Interviewer: What surface of the target does this binder cover?

Designer: The target is a DNA-binding protein from Cytophagales, possibly a single domain of it. The 67-residue minibinder covers a patch of helices and loops where leucine, valine, methionine and aromatic side chains lie among charged and polar ones.

Interviewer: The target's sequence is: MLHLLKKAQTGVRTREDVYTEFKTLVNMSPLELENWLETKTSRTPGQDTCESELVIDKKISRKLIKILLKKKIMLTKGEYECMDTIVNHINQLYNHKPTNDILVSNWRYALMNLGHDPLKVLEN

The binder starts as: NDDAWAEQLSDAQLERQITMYRRALRKYEAGESDVDDDLYRFFKRKFDALQRVQARRRRRQRRSRRQ

Predicted starting complex, target first:
Amino acid sequence: MLHLLKKAQTGVRTREDVYTEFKTLVNMSPLELENWLETKTSRTPGQDTCESELVIDKKISRKLIKILLKKKIMLTKGEYECMDTIVNHINQLYNHKPTNDILVSNWRYALMNLGHDPLKVLEN
Amino acid sequence: NDDAWAEQLSDAQLERQITMYRRALRKYEAGESDVDDDLYRFFKRKFDALQRVQARRRRRQRRSRRQ
């Protein structure tokens, strides 16, 4: 039932809605994320001035890994707020999807810092 | 585990991703890419996982057709 890429972020979302949307959008494993975050490229996507909306706070990526390793029942209010922020960022970044060269794009790299690899979703 | 994420992909998604990664890796190996060593190794890891999953699926499909 949940909308993956176009859900409006209006008003109040329940924690269950946030969790469900997060688990749908964040499609990289903790190991996959750790391997990605070791690259130099993961550190700088969008630091060129024209792509400021692609800049991702590294602290968010580290929190993301911790969240992925926790059981749902152990998640705190602050972690749910972080998950909500991540979902909103992923949705916002889709406003800047490039028309080609997705594999090597700063757009994809910024999404991967948020735990989302668009190549797993963009088919047909 | 790299294979786990590749196993989420359909056969069509697998083939398209293998093609994209192969093209990027070949550019690097020919010295025609701005991709650095770290990113090359990350792409290679993904490519190898995709190929392993595809090979496993092809083996299962051949067995199903023969039986």

How do they meet?

Designer: Every structure and effect on binding here is computed, not measured. The binder's second helix lies against target L103, R108, L119 and E123. Its third covers the region around target W36 and reaches V104, while its first touches target K120.

Interviewer: The first candidate changes the binder from R to F at position 16 and Y to R at position 21. What happens?

Designer: Predicted binding is far weaker, with no reliable placement on the target. Binder R16 originally forms a salt bridge with target E123, and binder Y21 rests on target L103 while hydrogen bonding to R108. Phenylalanine cannot pair with a charge, and the new arginine may repel target R108, so either substitution could be responsible.

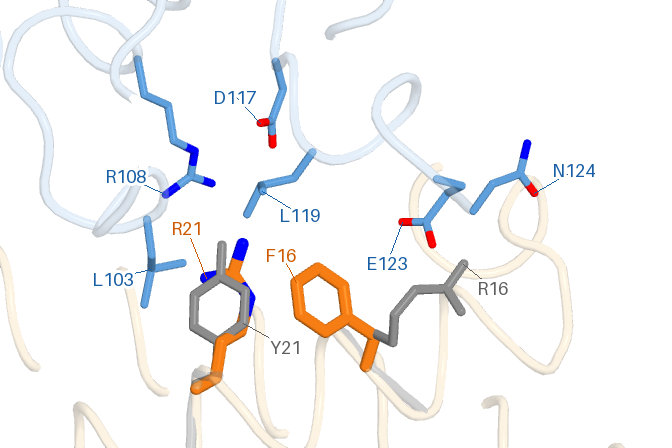
R to F at position 16 and Y to R at position 21 are overlaid on the earlier pose, with old side chains gray, new ones orange and target residues, including L103, R108 and E123, blue. These views use one predicted model apiece and draw its polar contacts as dashes; only those that persist from model to model count as bonds in the text.

Interviewer: What about Q to S at position 17 with F to W at position 43?

Designer: The pair is expected to reduce affinity sharply. Binder Q17 lies against target L119 and hydrogen bonds to its backbone, while binder F43 sits on target L103 and V104. The new arrangement is uncertain, but serine may be too short for that bond, or tryptophan too bulky for that patch.

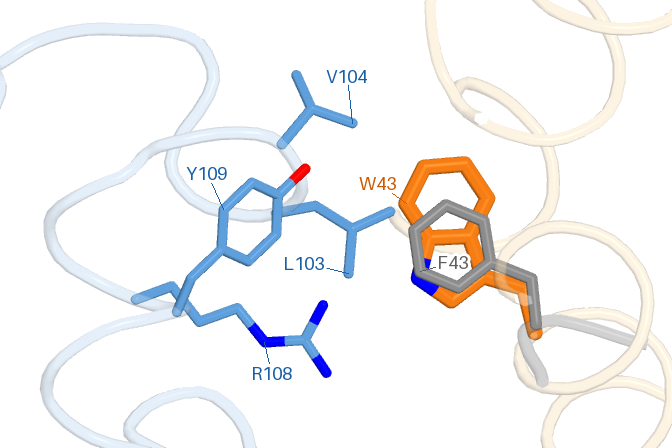
F to W at position 43 is shown beside target L103, V104, R108 and Y109.

Interviewer: And N to S at position 1 with Y to F at position 21?

Designer: The predicted effect is strongly negative, leaving no dependable pose. Binder N1 only grazes target L31. Phenylalanine keeps the ring of binder Y21 but lacks its hydroxyl, so I suspect the loss of the hydrogen bond to target R108, though the two substitutions cannot be separated.

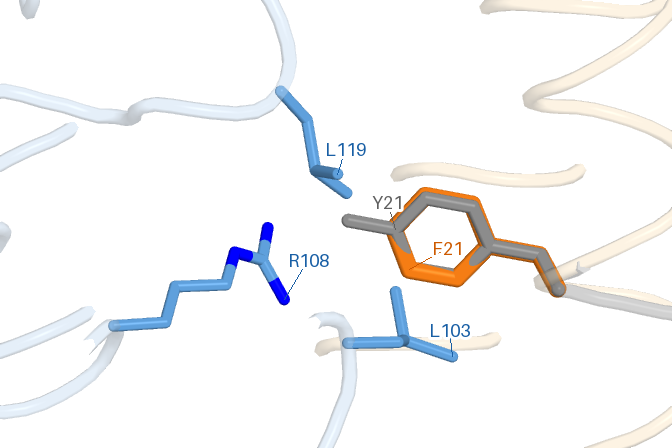
Y to F at position 21 is overlaid on the earlier pose near target L103, R108 and L119.

Interviewer: How does Y to K at position 21 fare alongside D to Y at position 36?

Designer: That is predicted to diminish binding greatly, and where the binder sits becomes unclear. Binder D36, in a loop, merely brushes target K40 and T41. Lysine would take the aromatic ring away from target L103 and bring a positive charge near R108, which seems the likelier problem.

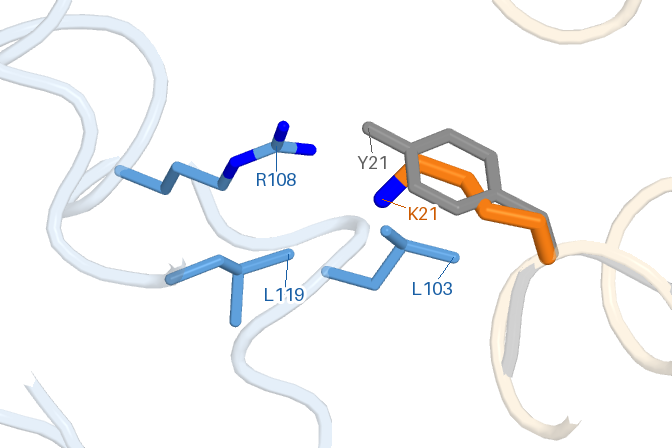
Y to K at position 21 is superimposed on the earlier pose beside target L103, R108 and L119.

Interviewer: What comes of Q to I at position 13 and Q to L at position 17?

Designer: Predicted binding is weaker, with no trustworthy pose. Binder Q13 hardly reaches target E123, whereas binder Q17 bonds to the backbone of target L119. Leucine could offer hydrophobic contact there, but its side chain cannot hydrogen bond, which may contribute.

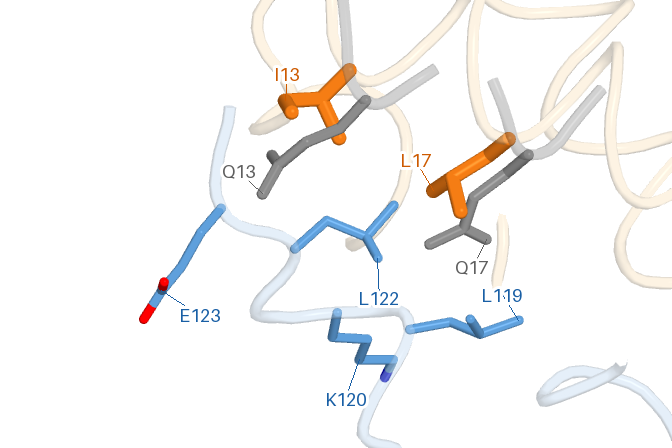
Q to I at position 13 and Q to L at position 17 appear with target L119, K120, L122 and E123.

Interviewer: What does Y to L at position 28 do?

Designer: It is predicted to be harmless, but brings no clear gain. Neither side chain keeps contact with the target from this spot on the second helix. Elsewhere, gains and losses may cancel: binder D36 finds a backbone hydrogen bond with target K40, for instance, while binder F43 leaves target V104. The starting sequence remains the best design so far.

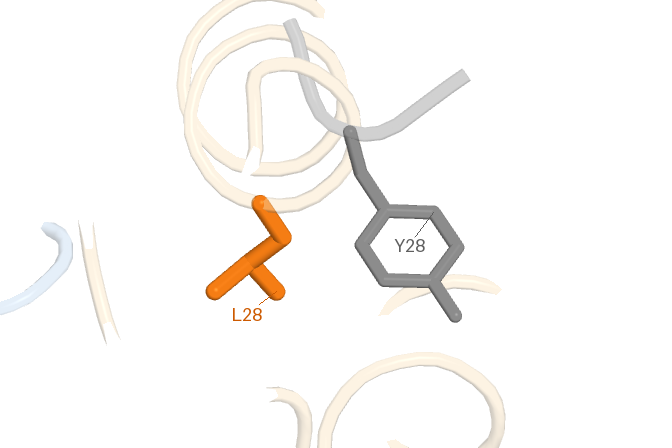
Y to L at position 28 is shown, with no target residue close enough to draw.

Interviewer: And F to L at position 42?

Designer: This alone is predicted to be very harmful. From the third helix, binder F42 nestles against target N35, W36, T39 and M112, and with leucine no convincing pose emerges. Both residues are hydrophobic, so the size and flat face of the ring probably matter.

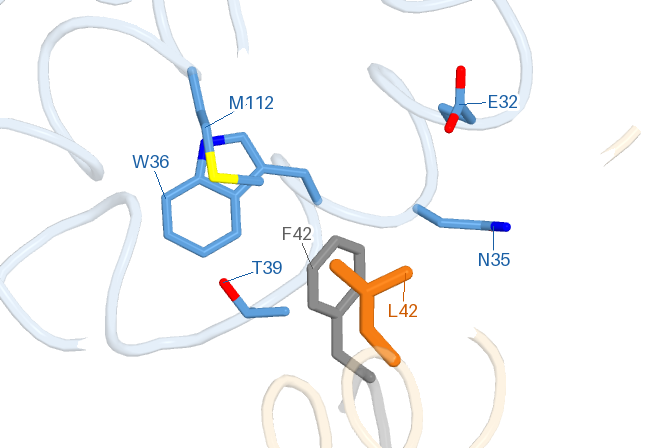
F to L at position 42 appears among target E32, N35, W36, T39 and M112.

Interviewer: How about D to V at position 38?

Designer: It is expected to reduce affinity substantially. Binder D38 lies against target T39 and K40, and the valine candidate cannot be placed with confidence. A negative side chain plausibly suits that threonine and lysine better, and valine is also a poor helix former.

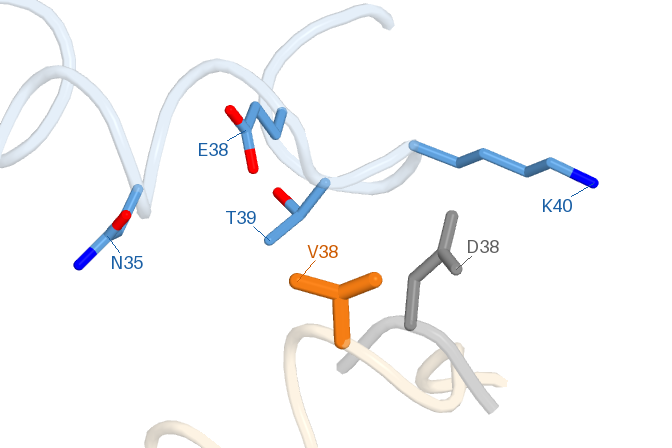
D to V at position 38 is drawn with target N35, E38, T39 and K40.

Interviewer: What follows from Q to R at position 8 with Q to N at position 13?

Designer: Together they are predicted to boost binding, and both carry forward into the best design so far. Position 8 has no lasting target contact before or after. Binder N13, however, settles against target E123, which the longer glutamine only skimmed. Binder S10 also gains a hydrogen bond to that glutamate, and binder D36 closes in on target K40. A snugger polar fit may explain the gain, though neither substitution can be credited alone.

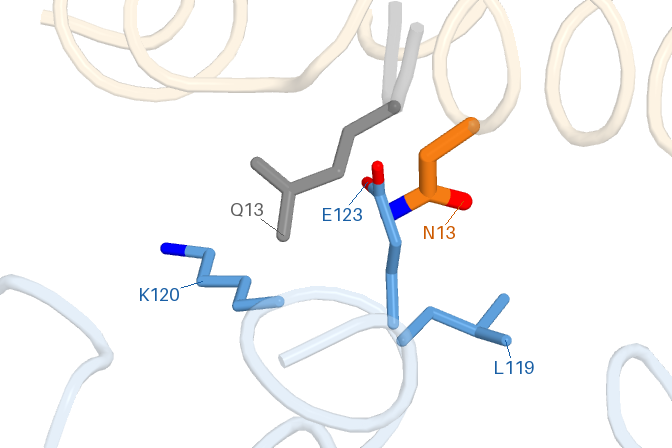
Q to N at position 13 is shown near target L119, K120 and E123.

Interviewer: On that background, what does M to L at position 20 do?

Designer: The predicted effect is negative. Binder M20 presses against target L103 and L119, while leucine scarcely reaches either, presumably because it is shorter and branched. The newly gained contacts of binder S10 and D36 also disappear.

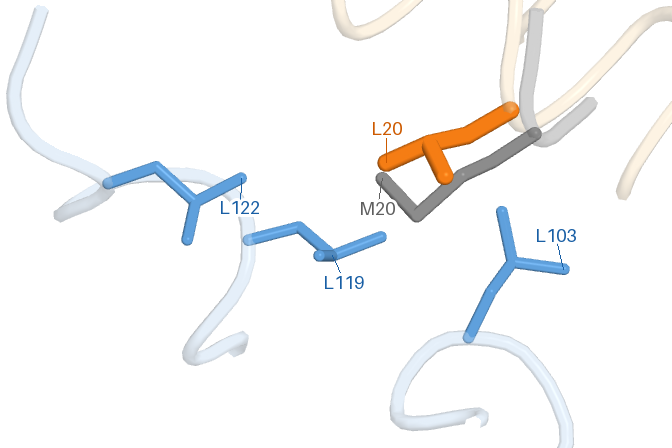
M to L at position 20 appears beside target L103, L119 and L122.

Interviewer: And N to Y at position 13 with F to R at position 43?

Designer: Predicted binding is much weaker, and the pose is unresolved. Tyrosine may crowd the spot where binder N13 meets target E123. Arginine would put a charge where binder F43 covers the hydrophobic target residues L103 and V104. Either could be costly.

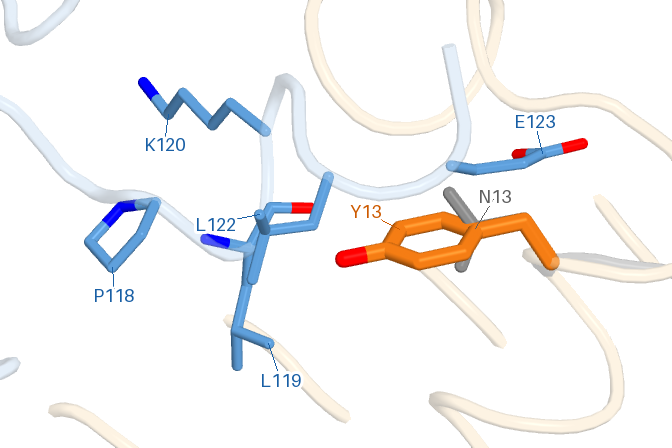
N to Y at position 13 is overlaid on the earlier pose near target L119, K120, L122 and E123.

Interviewer: What if M to L at position 20 comes with R to Q at position 23?

Designer: That candidate is predicted to diminish binding. Leucine again loosens the contact with target L103 and L119, and neither residue at position 23 engages the target steadily. Binder R16 picks up contact with target N124, apparently too little to compensate.

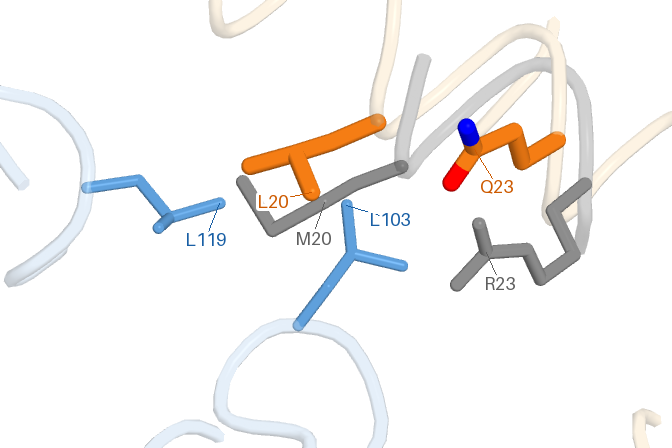
M to L at position 20 and R to Q at position 23 are drawn with target L103 and L119.

Interviewer: How do L to H at position 39 and K to T at position 46 fare?

Designer: They are predicted to be very harmful, with no credible placement. Binder L39 tucks against target W36 and T41, and binder K46 forms a salt bridge with target E32. Histidine is more polar than leucine and threonine carries no charge, so the third helix may lose its hold in both places.

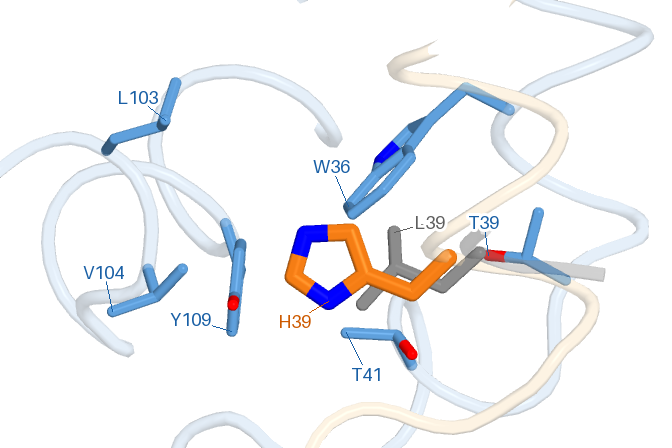
L to H at position 39 is shown with target residues including W36, T41 and Y109.

Interviewer: What about A to T at position 24?

Designer: It is expected to enhance affinity greatly, so it joins the best design so far. Alanine, on the second helix, just brushes target L103, whereas threonine sits firmly against it, probably filling spare room with its larger side chain. Elsewhere, binder F42 gains contact with target E32, while binder M20 comes away from target L119.

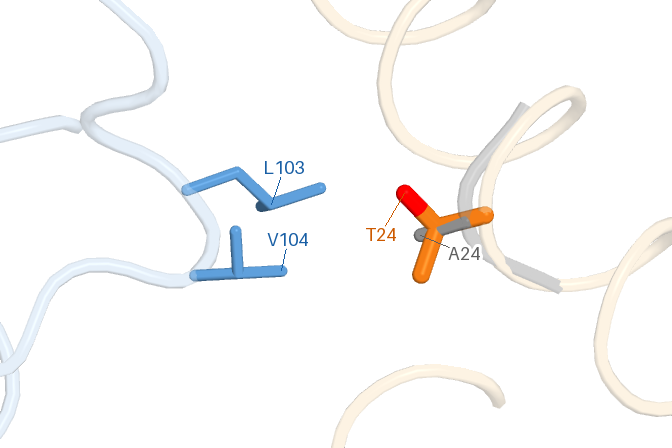
A to T at position 24 appears beside target L103 and V104.

Interviewer: And Y to W at position 21?

Designer: The predicted effect is severely negative, and no reliable pose remains. Tryptophan is aromatic, but bulkier and without a hydroxyl. Like arginine, phenylalanine and lysine, it presumably cannot reproduce the way tyrosine both covers target L103 and bonds to R108.

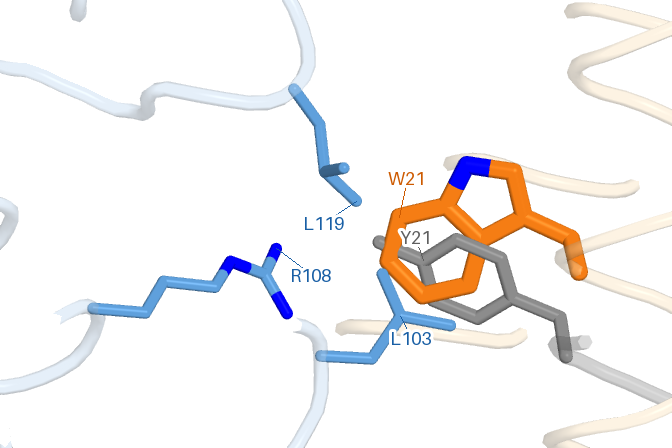
Y to W at position 21 is shown with target L103, R108 and L119.

Interviewer: What happens with L to I at position 9 and F to Y at position 43?

Designer: Predicted binding is far weaker, with the placement in doubt. Binder L9, in a loop, lightly touches target L119 and K120, and binder F43 now rests on target V104. A hydroxyl may fit poorly there, but tyrosine, like tryptophan and arginine earlier, comes with a second substitution, so the cause stays open.

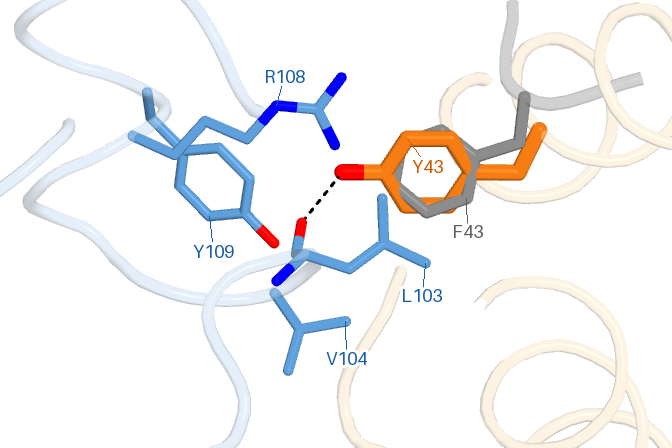
F to Y at position 43 is drawn near target L103, V104, R108 and Y109.

Interviewer: How about W to R at position 5 with D to E at position 36?

Designer: These are predicted to diminish binding markedly. Binder W5 lies against target K120, while arginine meets target N27 and S29 instead. Either acid at position 36 only grazes target K40. Binder N13 gains a backbone hydrogen bond with target L119, but it and binder S10 lose contacts with target E123. The tryptophan ring, lying along the lysine, may help position this end of the binder.

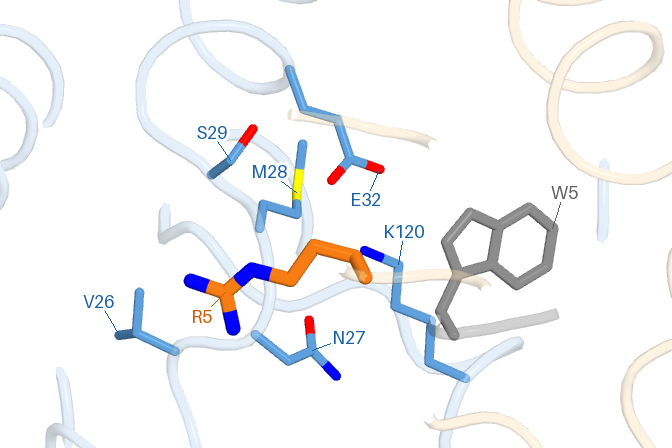
W to R at position 5 appears with target residues including N27, S29 and K120.

Interviewer: And W to D at position 5 with F to L at position 42?

Designer: The pair is expected to reduce affinity greatly. Aspartate forms a salt bridge with target K120 but also approaches the like charge of target E32. Where binder F42 spans target E32, N35, W36 and M112, leucine keeps only W36. That fits the earlier result for this leucine alone, although the aspartate's share is unknown.

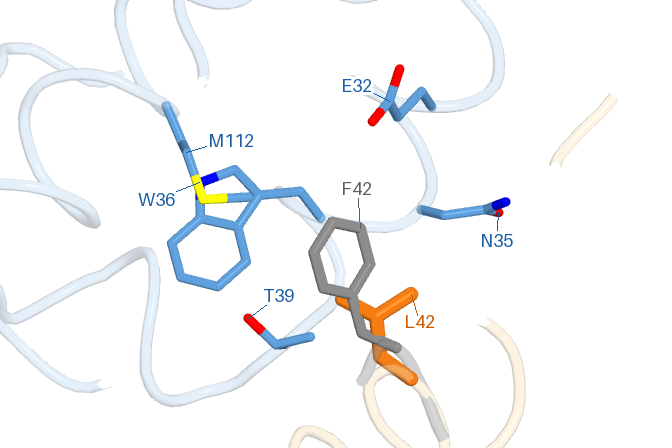
F to L at position 42 is shown against target E32, N35, W36, T39 and M112.

Interviewer: Which design comes out best overall?

Designer: The one combining Q to R at position 8, Q to N at position 13 and A to T at position 24. Its predicted binding is far stronger than at the start, and its interface is modelled with confidence.

Its sequence is: NDDAWAERLSDANLERQITMYRRTLRKYEAGESDVDDDLYRFFKRKFDALQRVQARRRRRQRRSRRQ

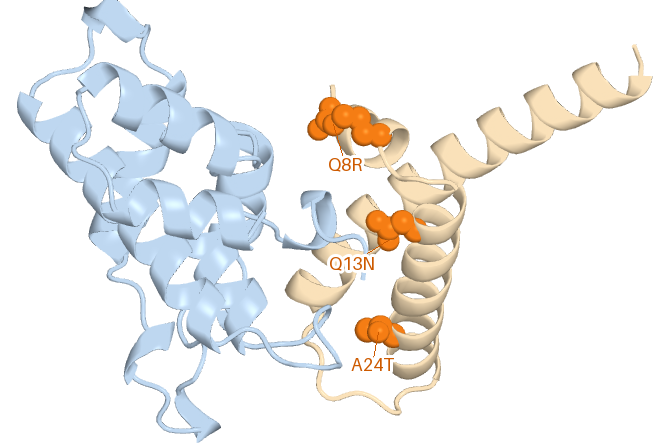
The whole final complex shows the target in pale blue and the binder in pale orange, with side chains that differ from the start as orange spheres.

Interviewer: So what does this target want from a binder?

Designer: The predictions favor close packing around target L103 and W36, flanked by polar contacts. The clearest evidence comes from single substitutions in the binder. They favor tyrosine at 21 for target L103 and R108, threonine over alanine at 24, and methionine over leucine at 20. On the third helix, they favor phenylalanine at 42 against target W36 and M112, and aspartate at 38 beside target T39 and K40.

Paired substitutions suggest, less firmly, keeping tryptophan at 5, leucine at 39 and phenylalanine at 43 for hydrophobic contact, and a positive lysine at 46 for target E32. They also point to polar side chains at 13, 16 and 17, where binder N13, R16 and Q17 end up hydrogen bonding to the target backbone at L122, E123 and L119, respectively.

The predictions disfavor trimming the side chains at 20 and 42, removing those hydrogen bonding groups, or putting charge or extra bulk at 21 and 43. Even a swap that looks conservative, such as one aromatic ring for another, can cost a great deal of predicted affinity on this surface.